The target is a ketosteroid isomerase-like protein from Actinomycetota, possibly a single domain of it.

Target sequence: MSATAPSLTDEQIFKATRDCIAAWNSLDVEATLATYTDDVVYNDPKTRGRIVGKDDLRRYLTKFFKVWDMQFTVVEEHRLAGQDAQLCMWDCRITHRAGGETITVSGMDICGVRGNQLCRDEAFMDTLPLEPLIAAQR

Starting nanobody, numbered sequentially along the chain: QVQLVESGGGLVQPRGSLRLSCAASGFPTIVSIMSWYRQAPGKEREMVSTILSDWGVANYSDSVKGRFTISRDNAKNTVYLHMNSLKPEDTAVYYCNAILLYSHPWGQGTQVTVSS

All structures and effects here are computed rather than measured, by modelling each complex and rating its interface.

Problem. The binder's Thr50, in CDR2, rests against the target's Ala31, while Leu100, in CDR3, grazes Ala22. What happens with T50W and L100I?

Solution. The variant is expected to be a much weaker binder, and no reliable pose emerges. Tryptophan may be too bulky to fit against the target helix, though L100I could also contribute. The starting design remains the parent sequence.

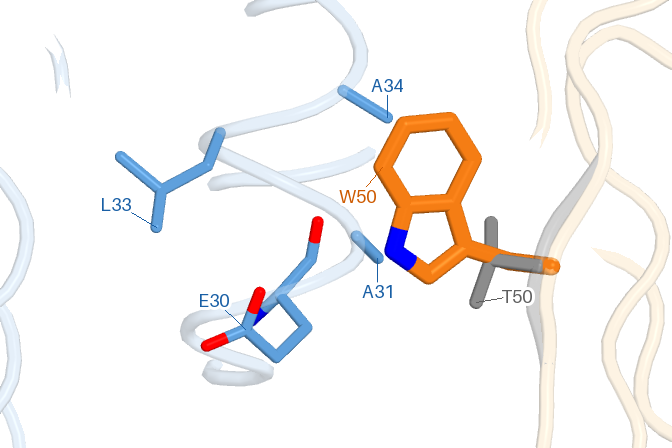
T50W, laid onto the parent's pose near target Glu30, Ala31 and Ala34, with the old side chain gray, the new one orange and target residues blue. Each close-up shows one of several predicted models, with close polar atoms joined by dashes; some don't hold up in repeat predictions, and the text doesn't count them.

Problem. Ile30, in the binder's CDR1, has no lasting contact, and Val57, in CDR2, brushes the target's Ala34, Asn116 and Gln117. How do I30E and V57N fare?

Solution. A stronger binder is expected, and both mutations enter the parent sequence. Asn57 hydrogen-bonds to target Asn116, binder Glu30 just reaches target Lys15, and the hydrogen bond to that lysine passes from Ser32 to Ser53. Polar side chains probably suit these polar neighbors, but the credit cannot be divided.

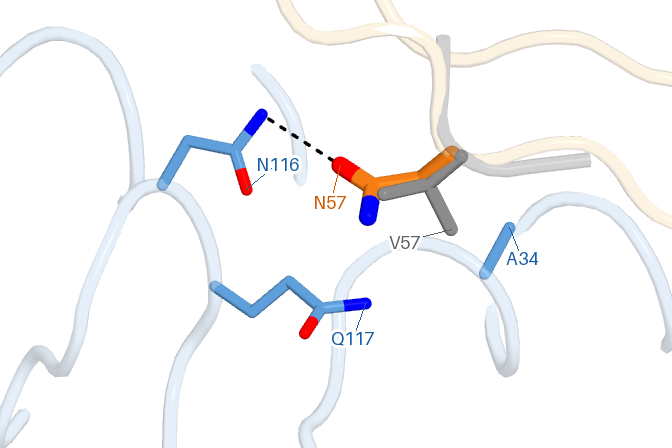
V57N beside target Ala34, Asn116 and Gln117.

Problem. The binder's Trp55, in CDR2, lies against target Gly115 and Asn116, and His104, in CDR3, against Ser26. What do W55G and H104N do?

Solution. This variant is expected to bind about as well as the parent sequence, which is retained. Gly55 loses touch with the target and Asn104 only skims Ser26, but Asn57 now packs against target Gln117, perhaps offsetting the losses.

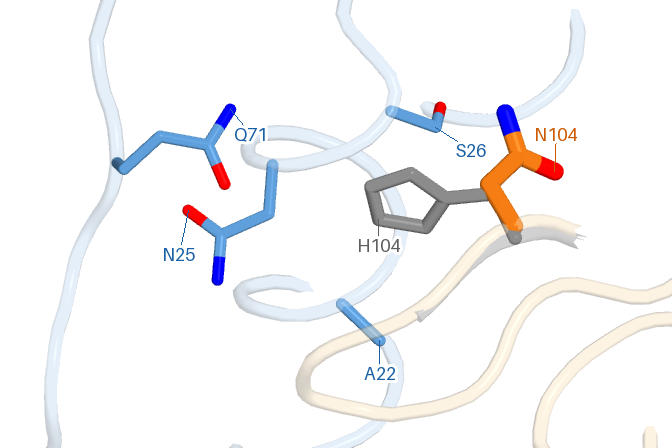
H104N near target Ala22, Asn25 and Ser26.

Problem. Asp54, in the binder's CDR2, makes slight contact with target Lys15. What is the effect of D54S alone?

Solution. It is expected to make a weaker binder and is dropped. Ser54 has no consistent partner, Ser53 loses its hydrogen bond to Lys15, and Ile33 leaves target Ala31. In this parent sequence, the aspartate's negative charge may help hold the loop near the lysine.

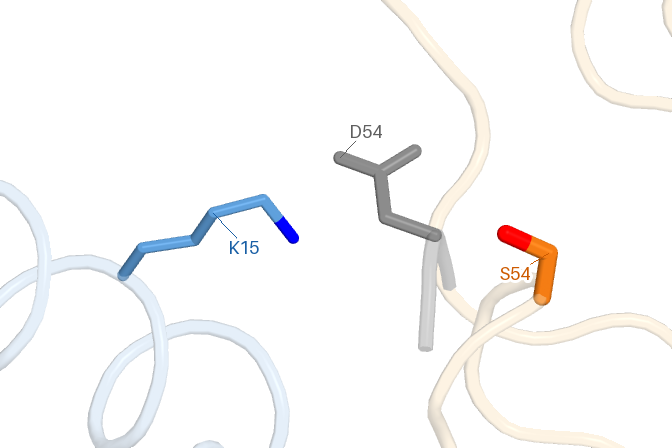
D54S beside target Lys15.

Problem. Binder Trp55 still covers target Gly115 and Asn116, and Leu100 grazes Ala22. What if W55G is paired with L100T?

Solution. The pair is expected to give a stronger binder, and becomes part of the parent sequence. Gly55 makes no lasting contact and Thr100 remains peripheral. Asn57 gains packing on target Gln117 and His104 bonds to the backbone of Asn25, while binder Tyr102 releases Thr73 and Val74. The loops may settle differently, but neither mutation is tested alone.

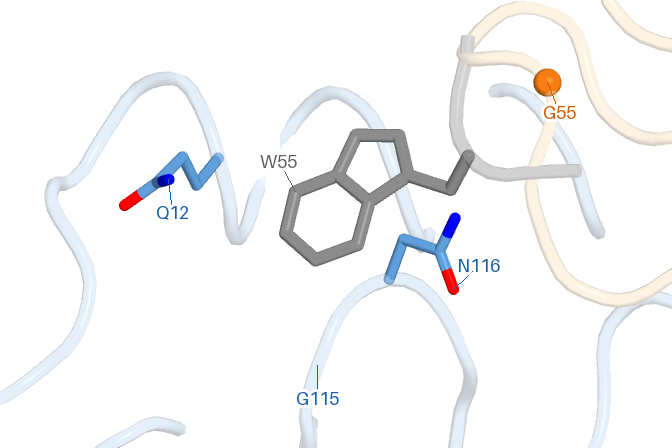
W55G near target Gln12, Gly115 and Asn116.

Problem. Ser32, in the binder's CDR1, packs against and hydrogen-bonds to target Asp19, while Thr100 brushes Ala22. How does the design respond to S32Y and T100R?

Solution. A far weaker binder is expected, so the parent sequence stands. Tyr32 spreads over target Arg18, Asp19 and Ala22 without the serine's hydrogen bond, and Arg100 gains nothing. The bonds from Ser53 to Lys15 and His104 to Asn25 disappear, although Ser53 picks up Asp19. The added bulk may displace neighboring loops.

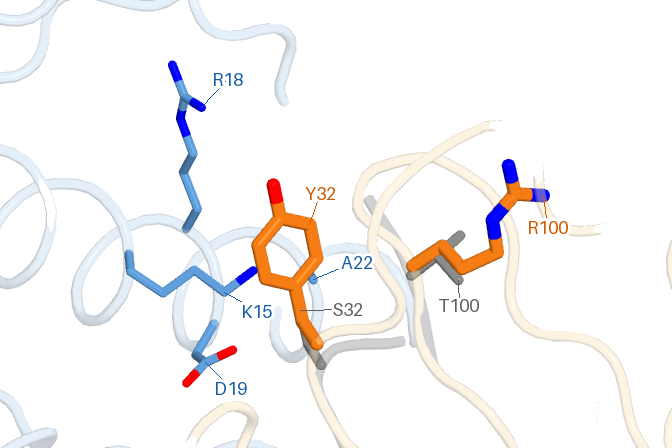
S32Y and T100R near target Lys15, Arg18, Asp19 and Ala22.

Problem. Binder Leu52, in CDR2, lightly touches target Ala34, Thr35, Asn116 and Gln117. Leu101, in CDR3, packs against Arg18, Ile21 and Ala22, and its backbone bonds to Asn25. What follows from L52N and L101V?

Solution. The variant is expected to be a much weaker binder and is discarded. The model cannot place it with confidence. Valine may be too short to fill the leucine's place on the helix, but the loss of a nonpolar side chain at 52 could matter too.

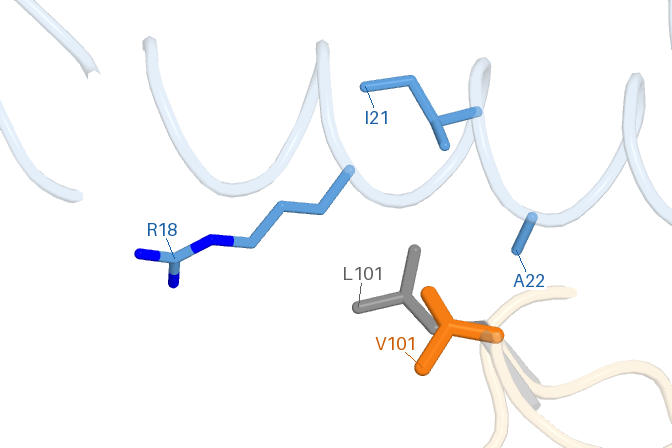
L101V near target Arg18, Ile21 and Ala22.

Problem. The binder's Ser32 bonds to target Asp19, and Leu52 skims the region around Thr35 and Asn116. What about S32L with L52T?

Solution. Again a far weaker binder is expected, with no dependable pose, and neither mutation is kept. Leucine cannot replace the hydroxyl's bond to aspartate, which is a plausible cause, though L52T may share the blame.

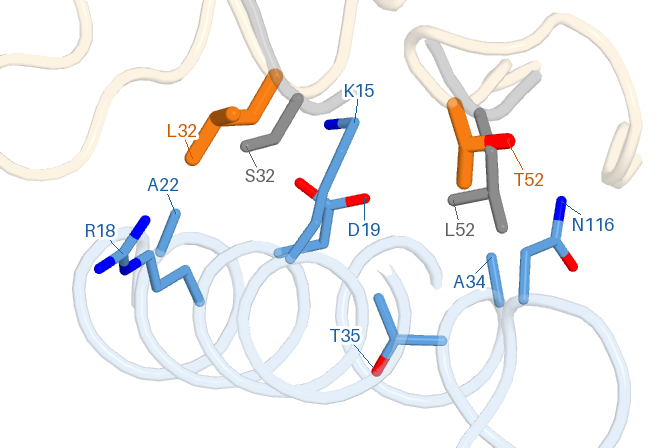
S32L and L52T near target Asp19, Ala34, Thr35 and Asn116.

Problem. Binder Glu30 now forms a salt bridge with target Lys15, while lying near the like-charged Asp19. Asn57 hydrogen-bonds to target Asn116 and Gln117. What do E30K and N57L change?

Solution. The result is expected to be a weaker binder, leaving the parent sequence unchanged. Lys30 finds no stable partner, Leu57 touches both amides without bonding, and Ser32 loses target Asp19. The missing polar interactions probably outweigh any relief of charge repulsion.

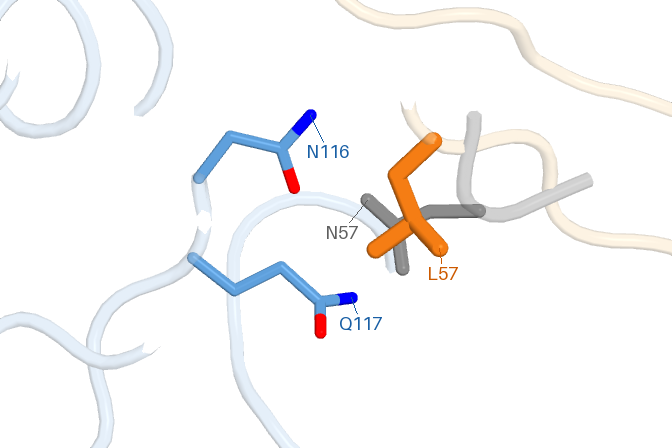
N57L beside target Asn116 and Gln117.

Problem. With binder Glu30 paired to target Lys15, and Leu52 lightly touching Ala34, Thr35, Asn116 and Gln117, how do E30D and L52K perform?

Solution. This variant is expected to be a weaker binder and is set aside. The shorter Asp30 loses Lys15, which binder Asp54 takes up. Lys52 forms a salt bridge with target Asp19 and bonds to the backbone of Asn116, but Leu101 and His104 both lose their bonds to Asn25. Gains in CDR2 may come at the expense of CDR3's fit.

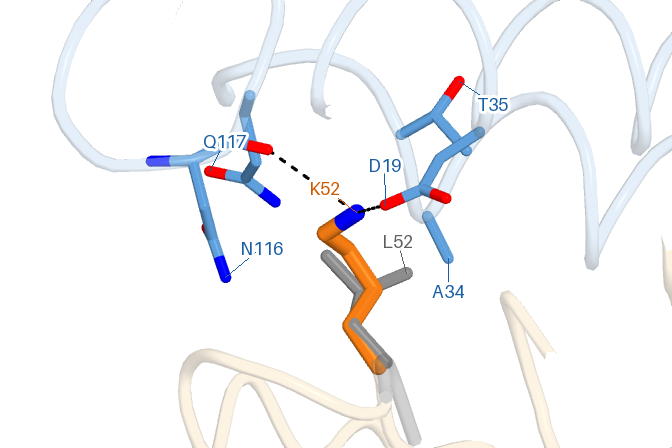
L52K near target Asp19, Thr35 and Asn116.

Problem. Val31, in the binder's CDR1, has no regular contact, and Asp54 now packs against and bonds to target Asn116. What comes of V31I with D54S?

Solution. A stronger binder is expected, and both mutations join the parent sequence. Ser54 keeps the Asn116 interactions, Ile31 stays off the target, and Leu52 gains packing on target Ala34. Unlike in the earlier D54S trial, position 54 starts out facing a neutral amide, so its charge may be dispensable. An indirect effect of V31I is also possible.

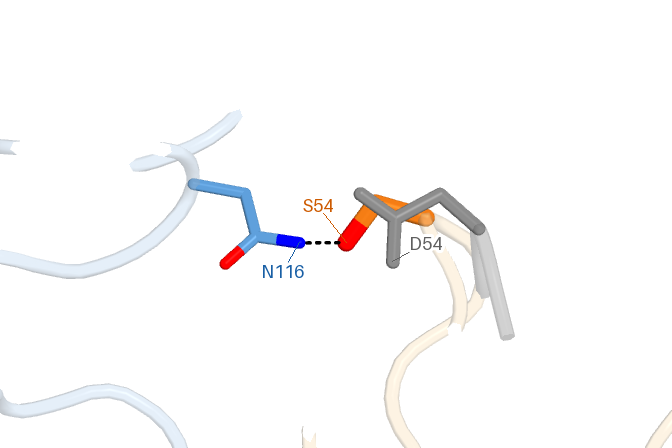
D54S beside target Asn116.

Problem. Binder Ser32 bonds to target Asp19. Leu101 sits on Ile21 and Ala22, with a backbone bond to Asn25. What is the result of S32T and L101F?

Solution. They are expected to produce a much weaker binder and are not adopted. Thr32 touches Asp19 without bonding, and Phe101 keeps the packing but loses Asn25, as does His104. Even conservative enlargements seem to disturb the hydrogen-bond geometry, although either mutation could be responsible.

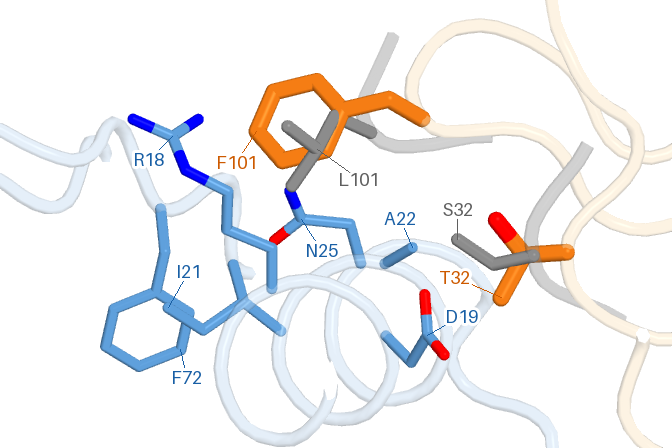
L101F and S32T near target Asp19, Ile21, Ala22 and Asn25.

Problem. The binder's Thr50 now makes only glancing contact with target Ala34. What does T50I do on its own?

Solution. It is expected to yield a stronger binder and is carried into the parent sequence. Ile50 packs against target Glu30, Ala31 and Ala34, while binder Ile33 and Leu52 give up their contacts with those alanines. Isoleucine keeps threonine's branched shape and adds nonpolar surface, which likely suits the helix's exposed methyl groups.

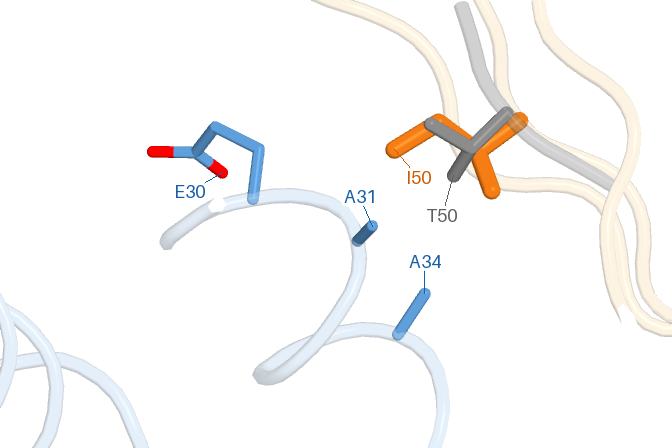
T50I beside target Glu30, Ala31 and Ala34.

Problem. Binder Ile50 covers target Glu30, Ala31 and Ala34, and Ser53, in CDR2, bonds to Lys15. How do I50T and S53I compare?

Solution. A weaker binder is expected, and the parent sequence is kept. Thr50 hardly reaches the helix and Ile53 has no steady partner. Binder Glu30 also loses its salt bridge, and Ser54 and Asn57 lose their bonds to target Asn116. Undoing T50I probably explains part of the decline, and removing the hydroxyl at 53 may add to it.

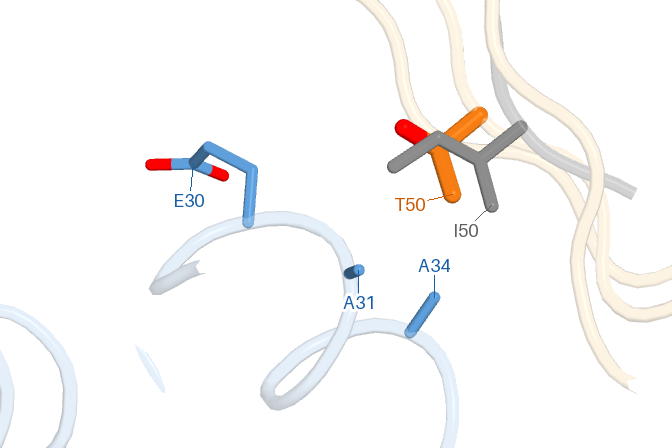
I50T beside target Glu30, Ala31 and Ala34.

Problem. In the binder's CDR3, Ile99 packs against target Ala22 and Ser26, while Leu101 contacts Ile21, Ala22 and Asn25. What happens with I99L and L101F?

Solution. The variant is expected to be a far weaker binder and goes no further. Leu99 retains only Ser26, and Phe101 lies on target Ile21 and Val74 without the Asn25 bond. Both leave Ala22, suggesting that shape matters here as well as hydrophobicity.

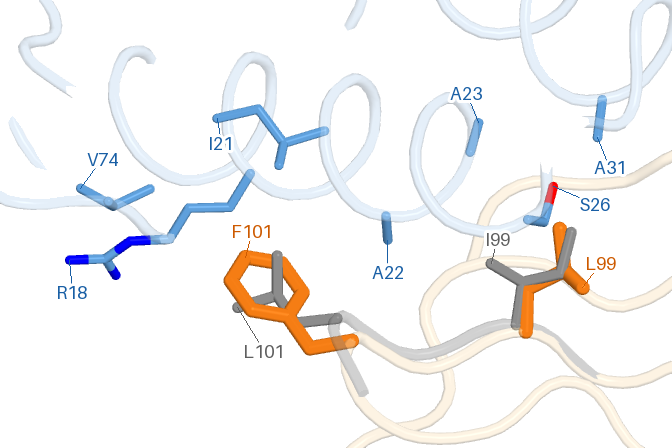
L101F and I99L near target Ile21, Ala22, Ser26 and Val74.

Problem. Binder Ile99 rests on target Ala22 and Ser26, and Thr100 grazes Ala22. What is the effect of I99F and T100Y?

Solution. A much weaker binder is expected, so the parent sequence stays. No convincing pose is found. Two adjacent aromatic rings may crowd the helix or reshape CDR3, but there are no contacts to confirm this.

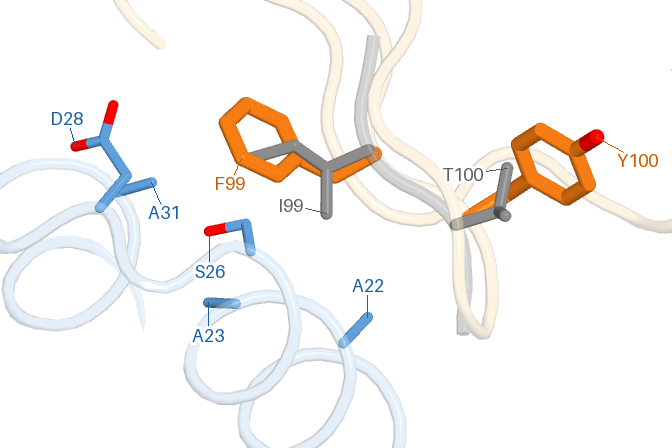
I99F and T100Y near target Ala22, Ala23 and Ser26.

Problem. The binder's Leu52 now packs against target Thr35, and Thr100 brushes Ala22. Where do L52Q and T100L lead?

Solution. They are expected to give a weaker binder and are not kept. Gln52 bonds to the backbone of target Asn116, Leu100 stays peripheral, and Tyr102 regains Thr73 and Val74. However, Ile33 leaves target Ala23, and Ile50 and Asn59 leave Ala34. The lost helix packing may outweigh the gains.

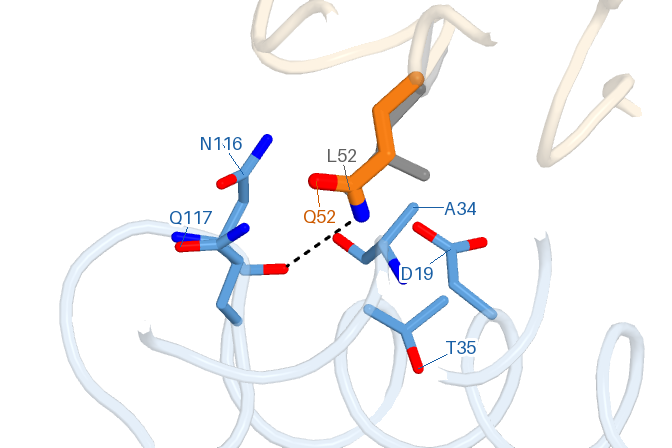
L52Q near target Ala34, Thr35 and Asn116.

The best design carries I30E, V31I, T50I, D54S, W55G, V57N and L100T. It has a confidently modelled interface and is expected to be a far stronger binder than the starting nanobody.

Final sequence: QVQLVESGGGLVQPRGSLRLSCAASGFPTEISIMSWYRQAPGKEREMVSIILSSGGNANYSDSVKGRFTISRDNAKNTVYLHMNSLKPEDTAVYYCNAITLYSHPWGQGTQVTVSS

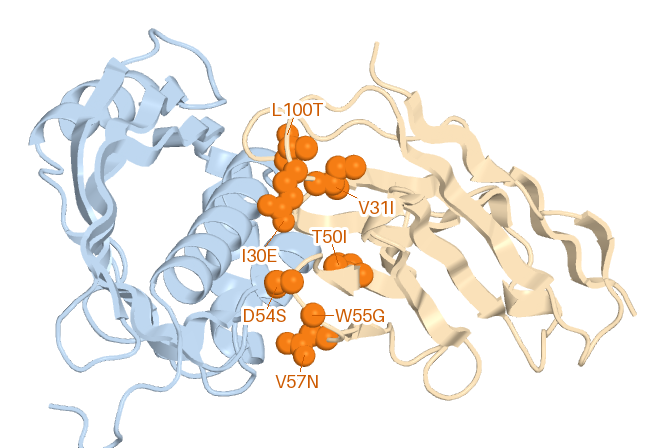
The final complex, with the target pale blue, the binder pale orange and side chains that differ from the start as orange spheres.

The predictions favor aliphatic side chains of moderate size against the target's alanine-rich helices. Binder Ile33 meets target Ala23, Ile50 covers Glu30, Ala31 and Ala34, Leu52 meets Thr35, Ile99 lies on Ala22 and Ser26, and Leu101 sits on Ile21 and Ala22 while its backbone bonds to Asn25. Of these, Ile50 has the most direct support, from a single mutation. Binder Met47, Asn59 and His104 add packing on target Glu30, Ala34 and Ser26, respectively.

Around this packing, the predictions favor well-placed polar groups: binder Glu30 and Ser53 for target Lys15, a small Ser32 for Asp19, framework Tyr37 for Asp28, Ser54 for Asn116, and Asn57 for both Asn116 and Gln117. A large side chain at 55 appears unnecessary.

They disfavor aromatic rings at binder positions 32, 50 and 99 to 101, polar replacements for Leu52, shortening or reversing the charge of Glu30, and nonpolar replacements for Ser32, Ser53 or Asn57. These warnings come from paired mutations, so each individual cause is uncertain. Across the trials, a new contact is a poor guide to predicted binding when it displaces the helix packing or the hydrogen bonds already in place.